# Antibody Fv recognition of a Cro/C1-type DNA-binding domain

The target was a Cro/C1-type DNA-binding domain from Bacillota.

Target sequence: MKLQELLKKLMIKQNVSQYRLGKNSGVSQAQISRILQGQQPTVPTLEKIASGLGVSVSELIGEKPQRKTG

Starting Fv, each chain numbered sequentially: VH: QVQLQESGPGLVKPSETLSLTCTVSGYSISSEENWGWIRQPPGKGLEWIGSILGSGYTKYNPSLKTRVTISVDTSKNQFSLKLSSVTAADTAVYYCARKRAFDTSGGGYFVFALDIWGQGTMVTVSS VL: QSALTQPPSASGSPGQSVTISCTGTSSDIGDFDDVSWYQQHPGKAPKLMIYEVSKRPSGVPDRFSGSKSGNTASLTVSGLQAEDEADYYCSSYDNQKTDVFGGGTKLTVL

Backbone model:
Amino acid sequence: MKLQELLKKLMIKQNVSQYRLGKNSGVSQAQISRILQGQQPTVPTLEKIASGLGVSVSELIGEKPQRKTG
Amino acid sequence: QVQLQESGPGLVKPSETLSLTCTVSGYSISSEENWGWIRQPPGKGLEWIGSILGSGYTKYNPSLKTRVTISVDTSKNQFSLKLSSVTAADTAVYYCARKRAFDTSGGGYFVFALDIWGQGTMVTVSS
Amino acid sequence: QSALTQPPSASGSPGQSVTISCTGTSSDIGDFDDVSWYQQHPGKAPKLMIYEVSKRPSGVPDRFSGSKSGNTASLTVSGLQAEDEADYYCSSYDNQKTDVFGGGTKLTVL
Repeated sequence: MKLQELLKKLMIKQNVSQYRLGKNSGVSQAQISRILQGQQPTVPTLEKIASGLGVSVSELIGEKPQRKTG
Repeated sequence: QVQLQESGPGLVKPSETLSLTCTVSGYSISSEENWGWIRQPPGKGLEWIGSILGSGYTKYNPSLKTRVTISVDTSKNQFSLKLSSVTAADTAVYYCARKRAFDTSGGGYFVFALDIWGQGTMVTVSS
Repeated sequence: QSALTQPPSASGSPGQSVTISCTGTSSDIGDFDDVSWYQQHPGKAPKLMIYEVSKRPSGVPDRFSGSKSGNTASLTVSGLQAEDEADYYCSSYDNQKTDVFGGGTKLTVL
């Protein structure tokens, strides 16, 4: 699943607008809009967005932890 | 076009569980929108109870969280509310509503609001 | 529990303008644009009038307008008509990811 689709799903799940995510992540809402349109962010930007959503970078890019991992 | 209708018993005894169903027509619950419950005691204001995403993910009002369960049945296009251990303070009109993600122009700019409400159903807690 | 403060009542004459305030904090109104306004006639369900501070859904007349300044959002109803007599609720979304409503304002058209 592409980053833009996963980001959209997480924002809808949390009821978080681009404006609110921008405030909570420190990433401009213009940059968030570009990511939602398919532009690839830098790793530091991705880390800020994950932090602003309260999720791991792995969760944001679709690499979910294995169930019953040690 | 999209319609929401609450149903369930209008009278519930104290200490029992209030149980309501919202039936959605003209729109599929399997979408990525949130479906919410809101209540209004007679003569008082609106109070958000909680919401559920079509996937089953829930959010609850912290003041009610220990007594609230919201669930969804996508095969019946319904979502439901259970409120346990009710008292007279739970007497209210109960509404179901859709929280829509508005996609503004420019592609992918989202805002959220409760755009479609059911008619409401009165639930009285009395012995 | 209302975290958003509204005056309990407001009034105006037909054709005039009335502004209803909704005051919260920086975390629910001041720093964010997740403010909505709902109109409720007696015995009816609420209706969305304004979202994202100032935007109108389709079918809502432009005499309903919204704004904010600091920690206060405002709904202005211009060209007052008899059918505008209703209760008005603001709402916001807090950092606990919950919806919060104001206590409501009863608008009377004199």

However plausible, the structures and binding effects described here were computed, not measured.

## 1. Heavy 32 and light 31

The first variant substituted E to Q at heavy position 32 (CDR-H1) and D to Q at light position 31 (CDR-L1). Heavy E32 had rested against target K9 and I12, while light D31 grazed Y19 and K23.

Predicted affinity was essentially unchanged, and the starting design remained the running best. Heavy Q32 kept only the I12 contact, and light Q31 brushed K23. Neither negative charge seemed essential at this stage.

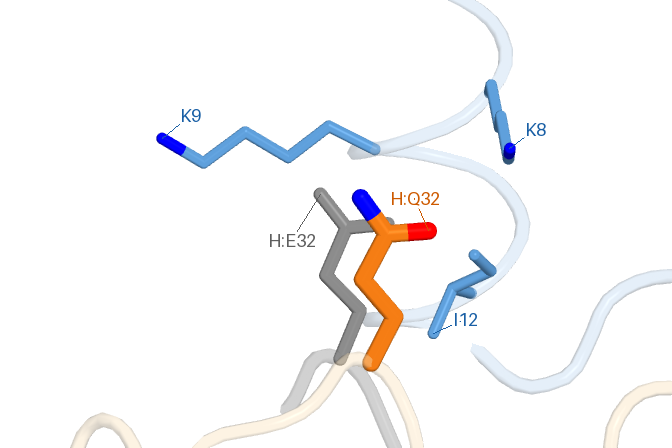
Heavy E32Q beside target K8, K9 and I12, with the old side chain gray, the new one orange and target residues blue. Here and below, any dashes link polar atoms that lie close in one sampled model; a bond that most other predictions lack is treated as absent in the text.

## 2. Heavy 110 and 112, light 93

In CDR-H3, the substitutions were F to S at heavy position 110, which contacted target K8, and F to I at 112, which covered I12, N15 and V16. They accompanied Y to F at light position 93 (CDR-L3), which touched target N15 and formed hydrogen bonds with R20 and the Q14 backbone.

The variant ranked lower and could not be placed reliably on the target. Losing two rings and a hydroxyl may have weakened both packing and hydrogen bonding.

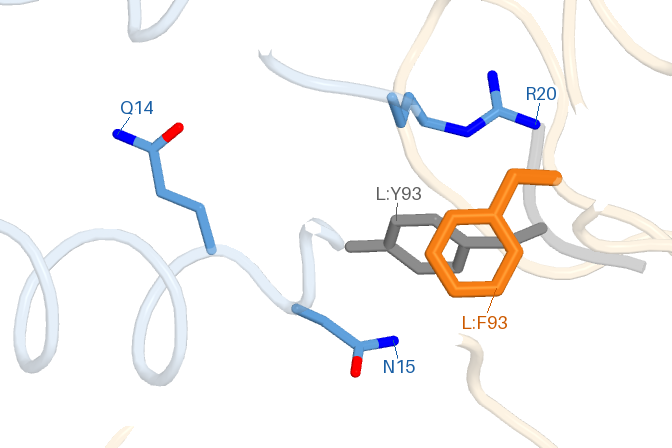
Light Y93F with target Q14, N15 and R20.

## 3. Heavy 109, light 33 and 93

This variant combined Y to S at heavy position 109, D to K at light position 33 and Y to N at light position 93. The old residues had met target Q18, Y19 and the Q14/N15/R20 patch, respectively.

The combination was predicted to impair binding, and its pose was uncertain. Possible causes included lost contact area and a new positive charge near target R20 and K23.

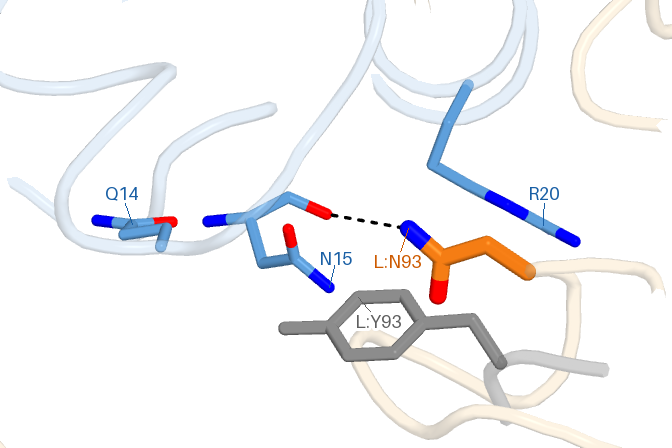
Light Y93N with target Q14, N15 and R20.

## 4. Heavy 109 and 112

Y to F at heavy position 109, next to target Q18, was paired with F to P at heavy position 112, over I12, N15 and V16.

Predicted affinity decreased, with no dependable pose. Proline removes the ring and constrains the backbone, making it the likelier cause, though it was not tested alone.

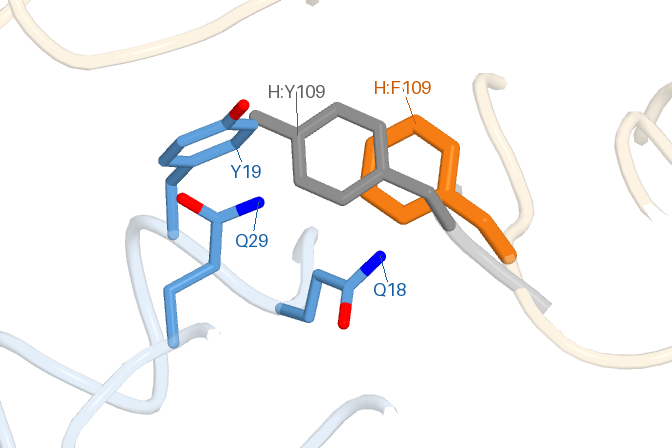
Heavy Y109F with target Q18, Y19 and Q29.

## 5. Heavy 107 and light 27

The substitutions were G to L at heavy position 107 and S to R at light position 27. The glycine had skimmed target S33 and Q37, and the serine R20.

The variant ranked about level and was not retained. Heavy L107 settled against target Q37, while light R27 remained marginal to R20. These peripheral sites apparently had room for larger side chains without rewarding them.

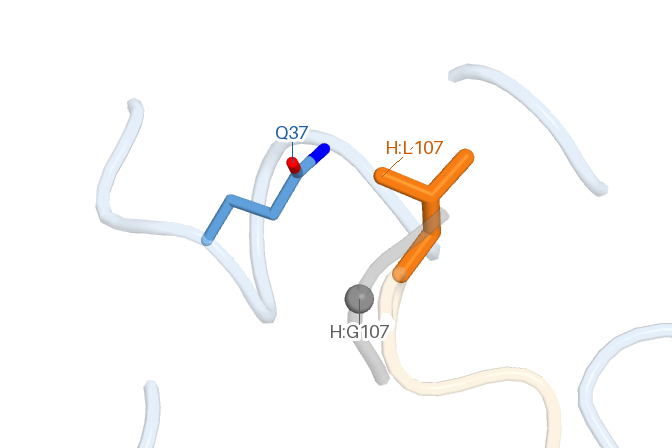
Heavy G107L with target Q37.

## 6. Heavy 34 and 108

N to L at heavy position 34 came with G to R at heavy position 108. N34 had hydrogen-bonded to the target's I12 backbone, and the G108 backbone to Q18.

The pair was computed to be unfavorable, and no clear binding arrangement emerged. Leucine's side chain cannot hydrogen-bond, and arginine may have disturbed a turn suited to glycine.

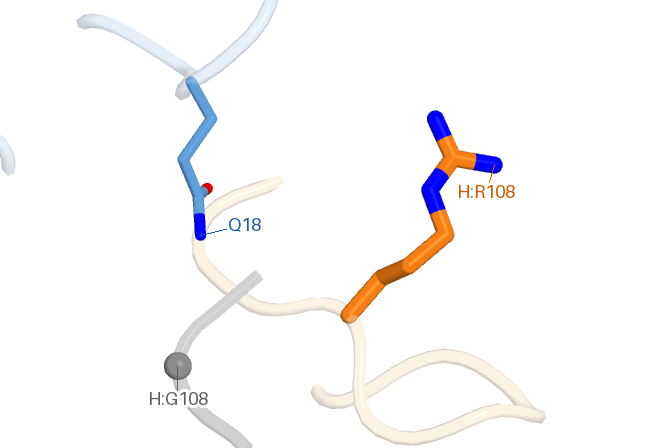
Heavy G108R near target Q18, superimposed on the earlier design's pose.

## 7. Heavy 32 and light 93

This variant introduced E to F at heavy position 32, beside target K9 and I12, and Y to W at light position 93, beside Q14, N15 and R20.

It was predicted to bind more weakly and lacked a reliable pose. Either larger ring might have crowded the interface.

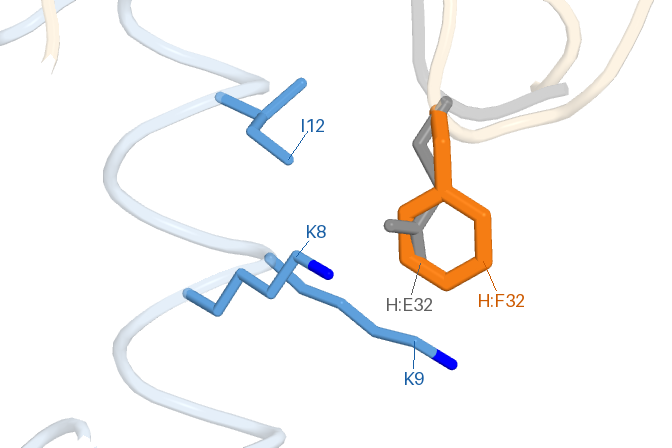
Heavy E32F near target K8, K9 and I12, superimposed on the earlier design's pose.

## 8. Heavy 109, light 95 and 97

Y to R at heavy position 109 joined two CDR-L3 substitutions, N to K at light position 95 and K to G at 97. Y109 had lain against target Q18, N95 had no consistent partner, and K97 grazed Q14 and V16.

Predicted affinity increased greatly, and all three were carried into the new running best. Heavy R109, light K95 and light G97 only brushed target Q18, R20 and N15, respectively. Elsewhere, target K8 gained a salt bridge from heavy D103 and a hydrogen bond from heavy S105, while light D34 lost its salt bridge to R20. The benefit may have come indirectly, through a resettling of CDR-H3, but no single substitution could be credited.

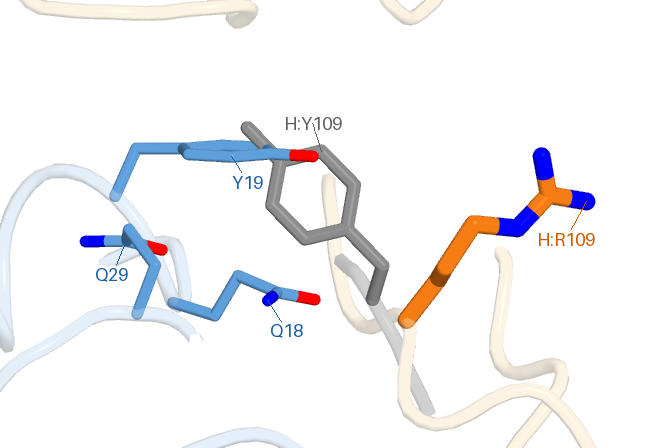
Heavy Y109R with target Q18, Y19 and Q29.

## 9. Heavy 32 and 111

Next came E to W at heavy position 32 and V to I at heavy position 111. E32 now formed a salt bridge with target K9, and V111 lay against Y19.

The variant ranked far lower, with an unresolved pose. Tryptophan could not preserve the ion pair, and added bulk at either site may have fitted poorly.

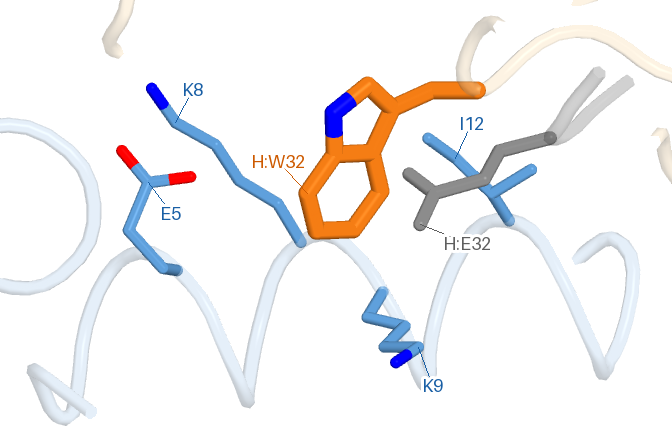
Heavy E32W with target E5, K8, K9 and I12.

## 10. Heavy 112 and light 32

F to R at heavy position 112 accompanied F to V at light position 32. The heavy ring had covered target I12, N15, V16 and S17; the light ring met Y19, R20 and K23.

These substitutions were predicted to impair binding severely, and no trustworthy pose resulted. Placing a charge against nonpolar target I12 and V16 was a plausible cause.

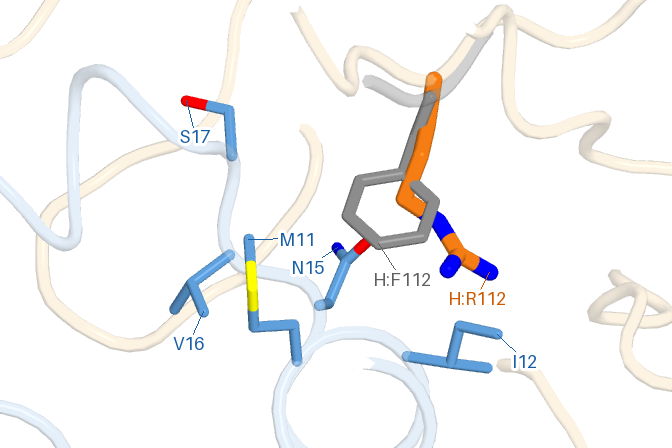
Heavy F112R with target M11, I12, N15, V16 and S17.

## 11. Heavy 105 and 107, light 34

The substitutions were S to G at heavy position 105, G to Y at heavy position 107 and D to K at light position 34. S105 had hydrogen-bonded to target K8, G107 skimmed Q37, and D34 bonded to S17 while touching Y19.

Predicted affinity decreased sharply, leaving the pose in doubt. Two hydrogen bonds were probably sacrificed, and the lysine may have been repelled by target R20.

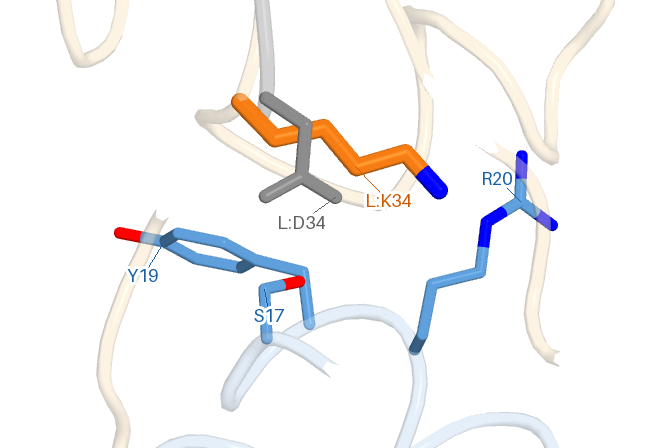
Light D34K near target S17, Y19 and R20, superimposed on the earlier design's pose.

## 12. Heavy 53 and 57

In CDR-H2, L to R at heavy position 53 was combined with Y to E at 57. Both original residues had rested against target K13.

The result was computed to be strongly unfavorable. R53 still contacted K13 and added a hydrogen bond to the target's I12 backbone, but E57 scarcely reached K13. Heavy N34 and K99 lost their hydrogen bonds to I12 and N15, and heavy D103 its packing against K8. One new bond apparently could not offset the wider disruption.

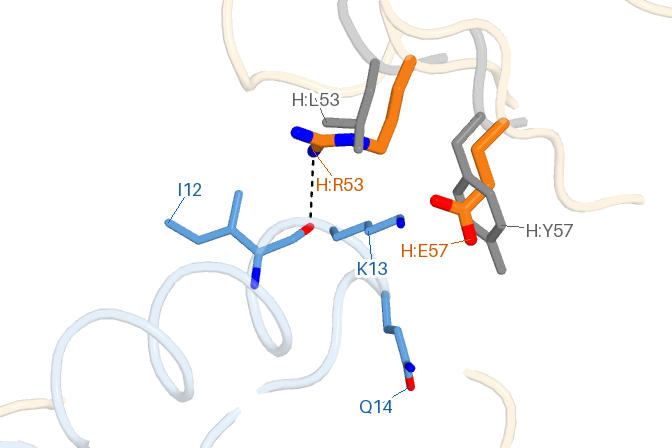
Heavy L53R and Y57E with target I12, K13 and Q14.

## 13. Light 32 and 93

This variant made F to I at light position 32 and Y to I at light position 93. F32 had contacted target Y19, R20 and K23; Y93 lay against R20 and bonded to it through its own backbone.

It was predicted to bind more tightly and became the running best. Light I32 retained target Y19 and R20, while I93 met N15. Light D31 gained contact with K23, and light D34 lost contact with Y19. Compact, branched side chains may have let these loops seat better. Tyrosine at 93 was evidently dispensable, despite the earlier variants that replaced it.

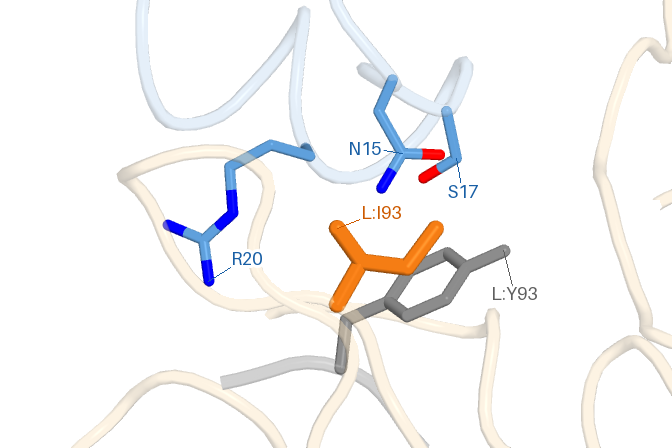
Light Y93I with target N15, S17 and R20.

## 14. Light 34, 55 and 95

Three light-chain substitutions followed: D to E at position 34, K to R at 55 and K to N at 95. D34 had hydrogen-bonded to target S17, K55 lacked a steady partner, and K95 rested against R20.

The variant ranked lower. E34 kept the bond and R55 remained unengaged, but N95 only grazed target R20. That diminished contact or the longer acid could have been responsible.

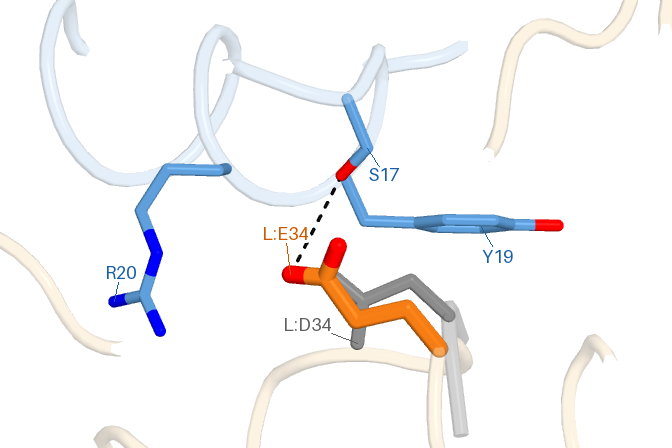
Light D34E with target S17, Y19 and R20.

## 15. Heavy 109 and light 34

R to L at heavy position 109 was paired with D to E at light position 34. R109 had brushed target Q18 and L36, and D34 bonded to S17.

Predicted affinity decreased. Yet L109 gained packing and a backbone hydrogen bond with target Q18, and E34 fitted against S17 with its bond intact. These contacts did not explain the decline.

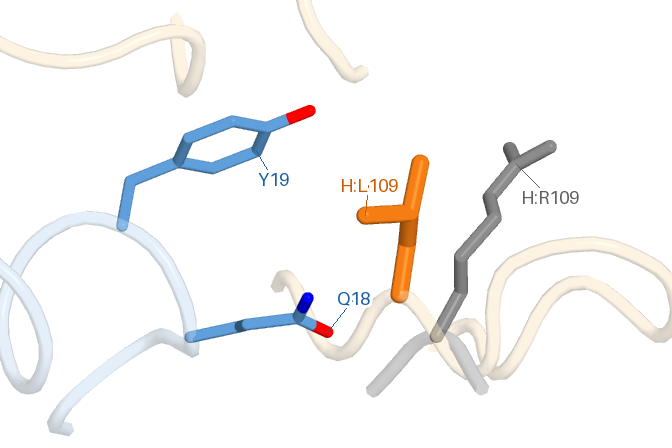
Heavy R109L with target Q18 and Y19.

## 16. Heavy 103 and 112

The substitutions were D to N at heavy position 103 and F to T at heavy position 112. D103 had formed a salt bridge with target K8, while F112 covered M11, I12, V16 and S17.

The variant was predicted to bind much more weakly and was set aside. N103 had no steady target contact, and T112 merely skimmed N15. Losing both an ion pair and a hydrophobic anchor probably accounted for this.

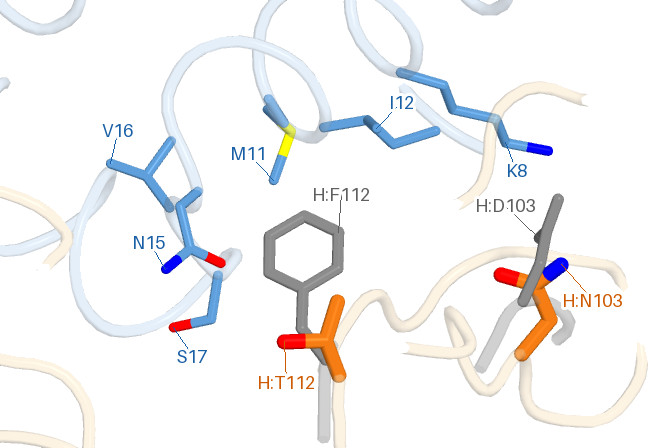
Heavy F112T and D103N with target K8, M11, I12, N15, V16 and S17.

## The final design

Variant 13 was the best overall, carrying heavy R109 and light I32, I93, K95 and G97. It ranked far higher than the start, with a moderately confident predicted interface.

Final sequence: VH: QVQLQESGPGLVKPSETLSLTCTVSGYSISSEENWGWIRQPPGKGLEWIGSILGSGYTKYNPSLKTRVTISVDTSKNQFSLKLSSVTAADTAVYYCARKRAFDTSGGGRFVFALDIWGQGTMVTVSS VL: QSALTQPPSASGSPGQSVTISCTGTSSDIGDIDDVSWYQQHPGKAPKLMIYEVSKRPSGVPDRFSGSKSGNTASLTVSGLQAEDEADYYCSSIDKQGTDVFGGGTKLTVL

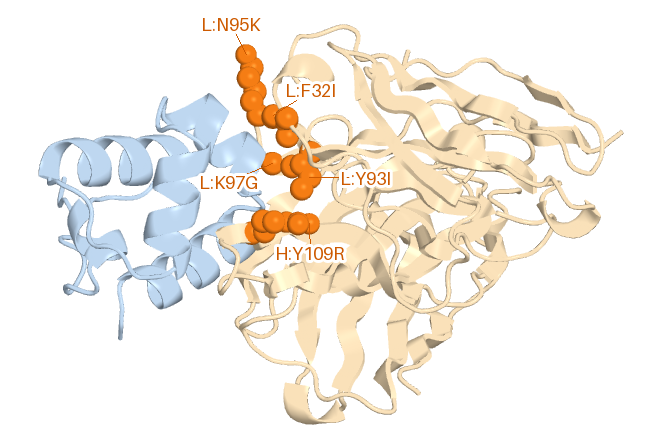
The final complex, with the target pale blue, the binder pale orange and side chains differing from the start as orange spheres.

## What the predictions favored

The predictions favored aromatic cover for the target's nonpolar patch: heavy F110 against M11, I12 and L36, and heavy F112 against M11, I12 and V16. Around it, acidic heavy D103, heavy E32 and light D31 paired with target K8, K9 and K23, while heavy L53 and Y57 lay against K13.

Hydrogen bonds linked heavy N34 to the target's I12 backbone, heavy K99 to N15, heavy S105 to K8, the CDR-H3 backbone to Q18 and light D34 to S17. Isoleucines at light 32 and 93 suited the surface around target Y19, R20 and N15.

Because substitutions came in groups, the cautions apply to combinations. The predictions disfavored variants that replaced heavy F112, put large rings at heavy 32, charged heavy 53 and 57, or lengthened or reversed the acid at light 34.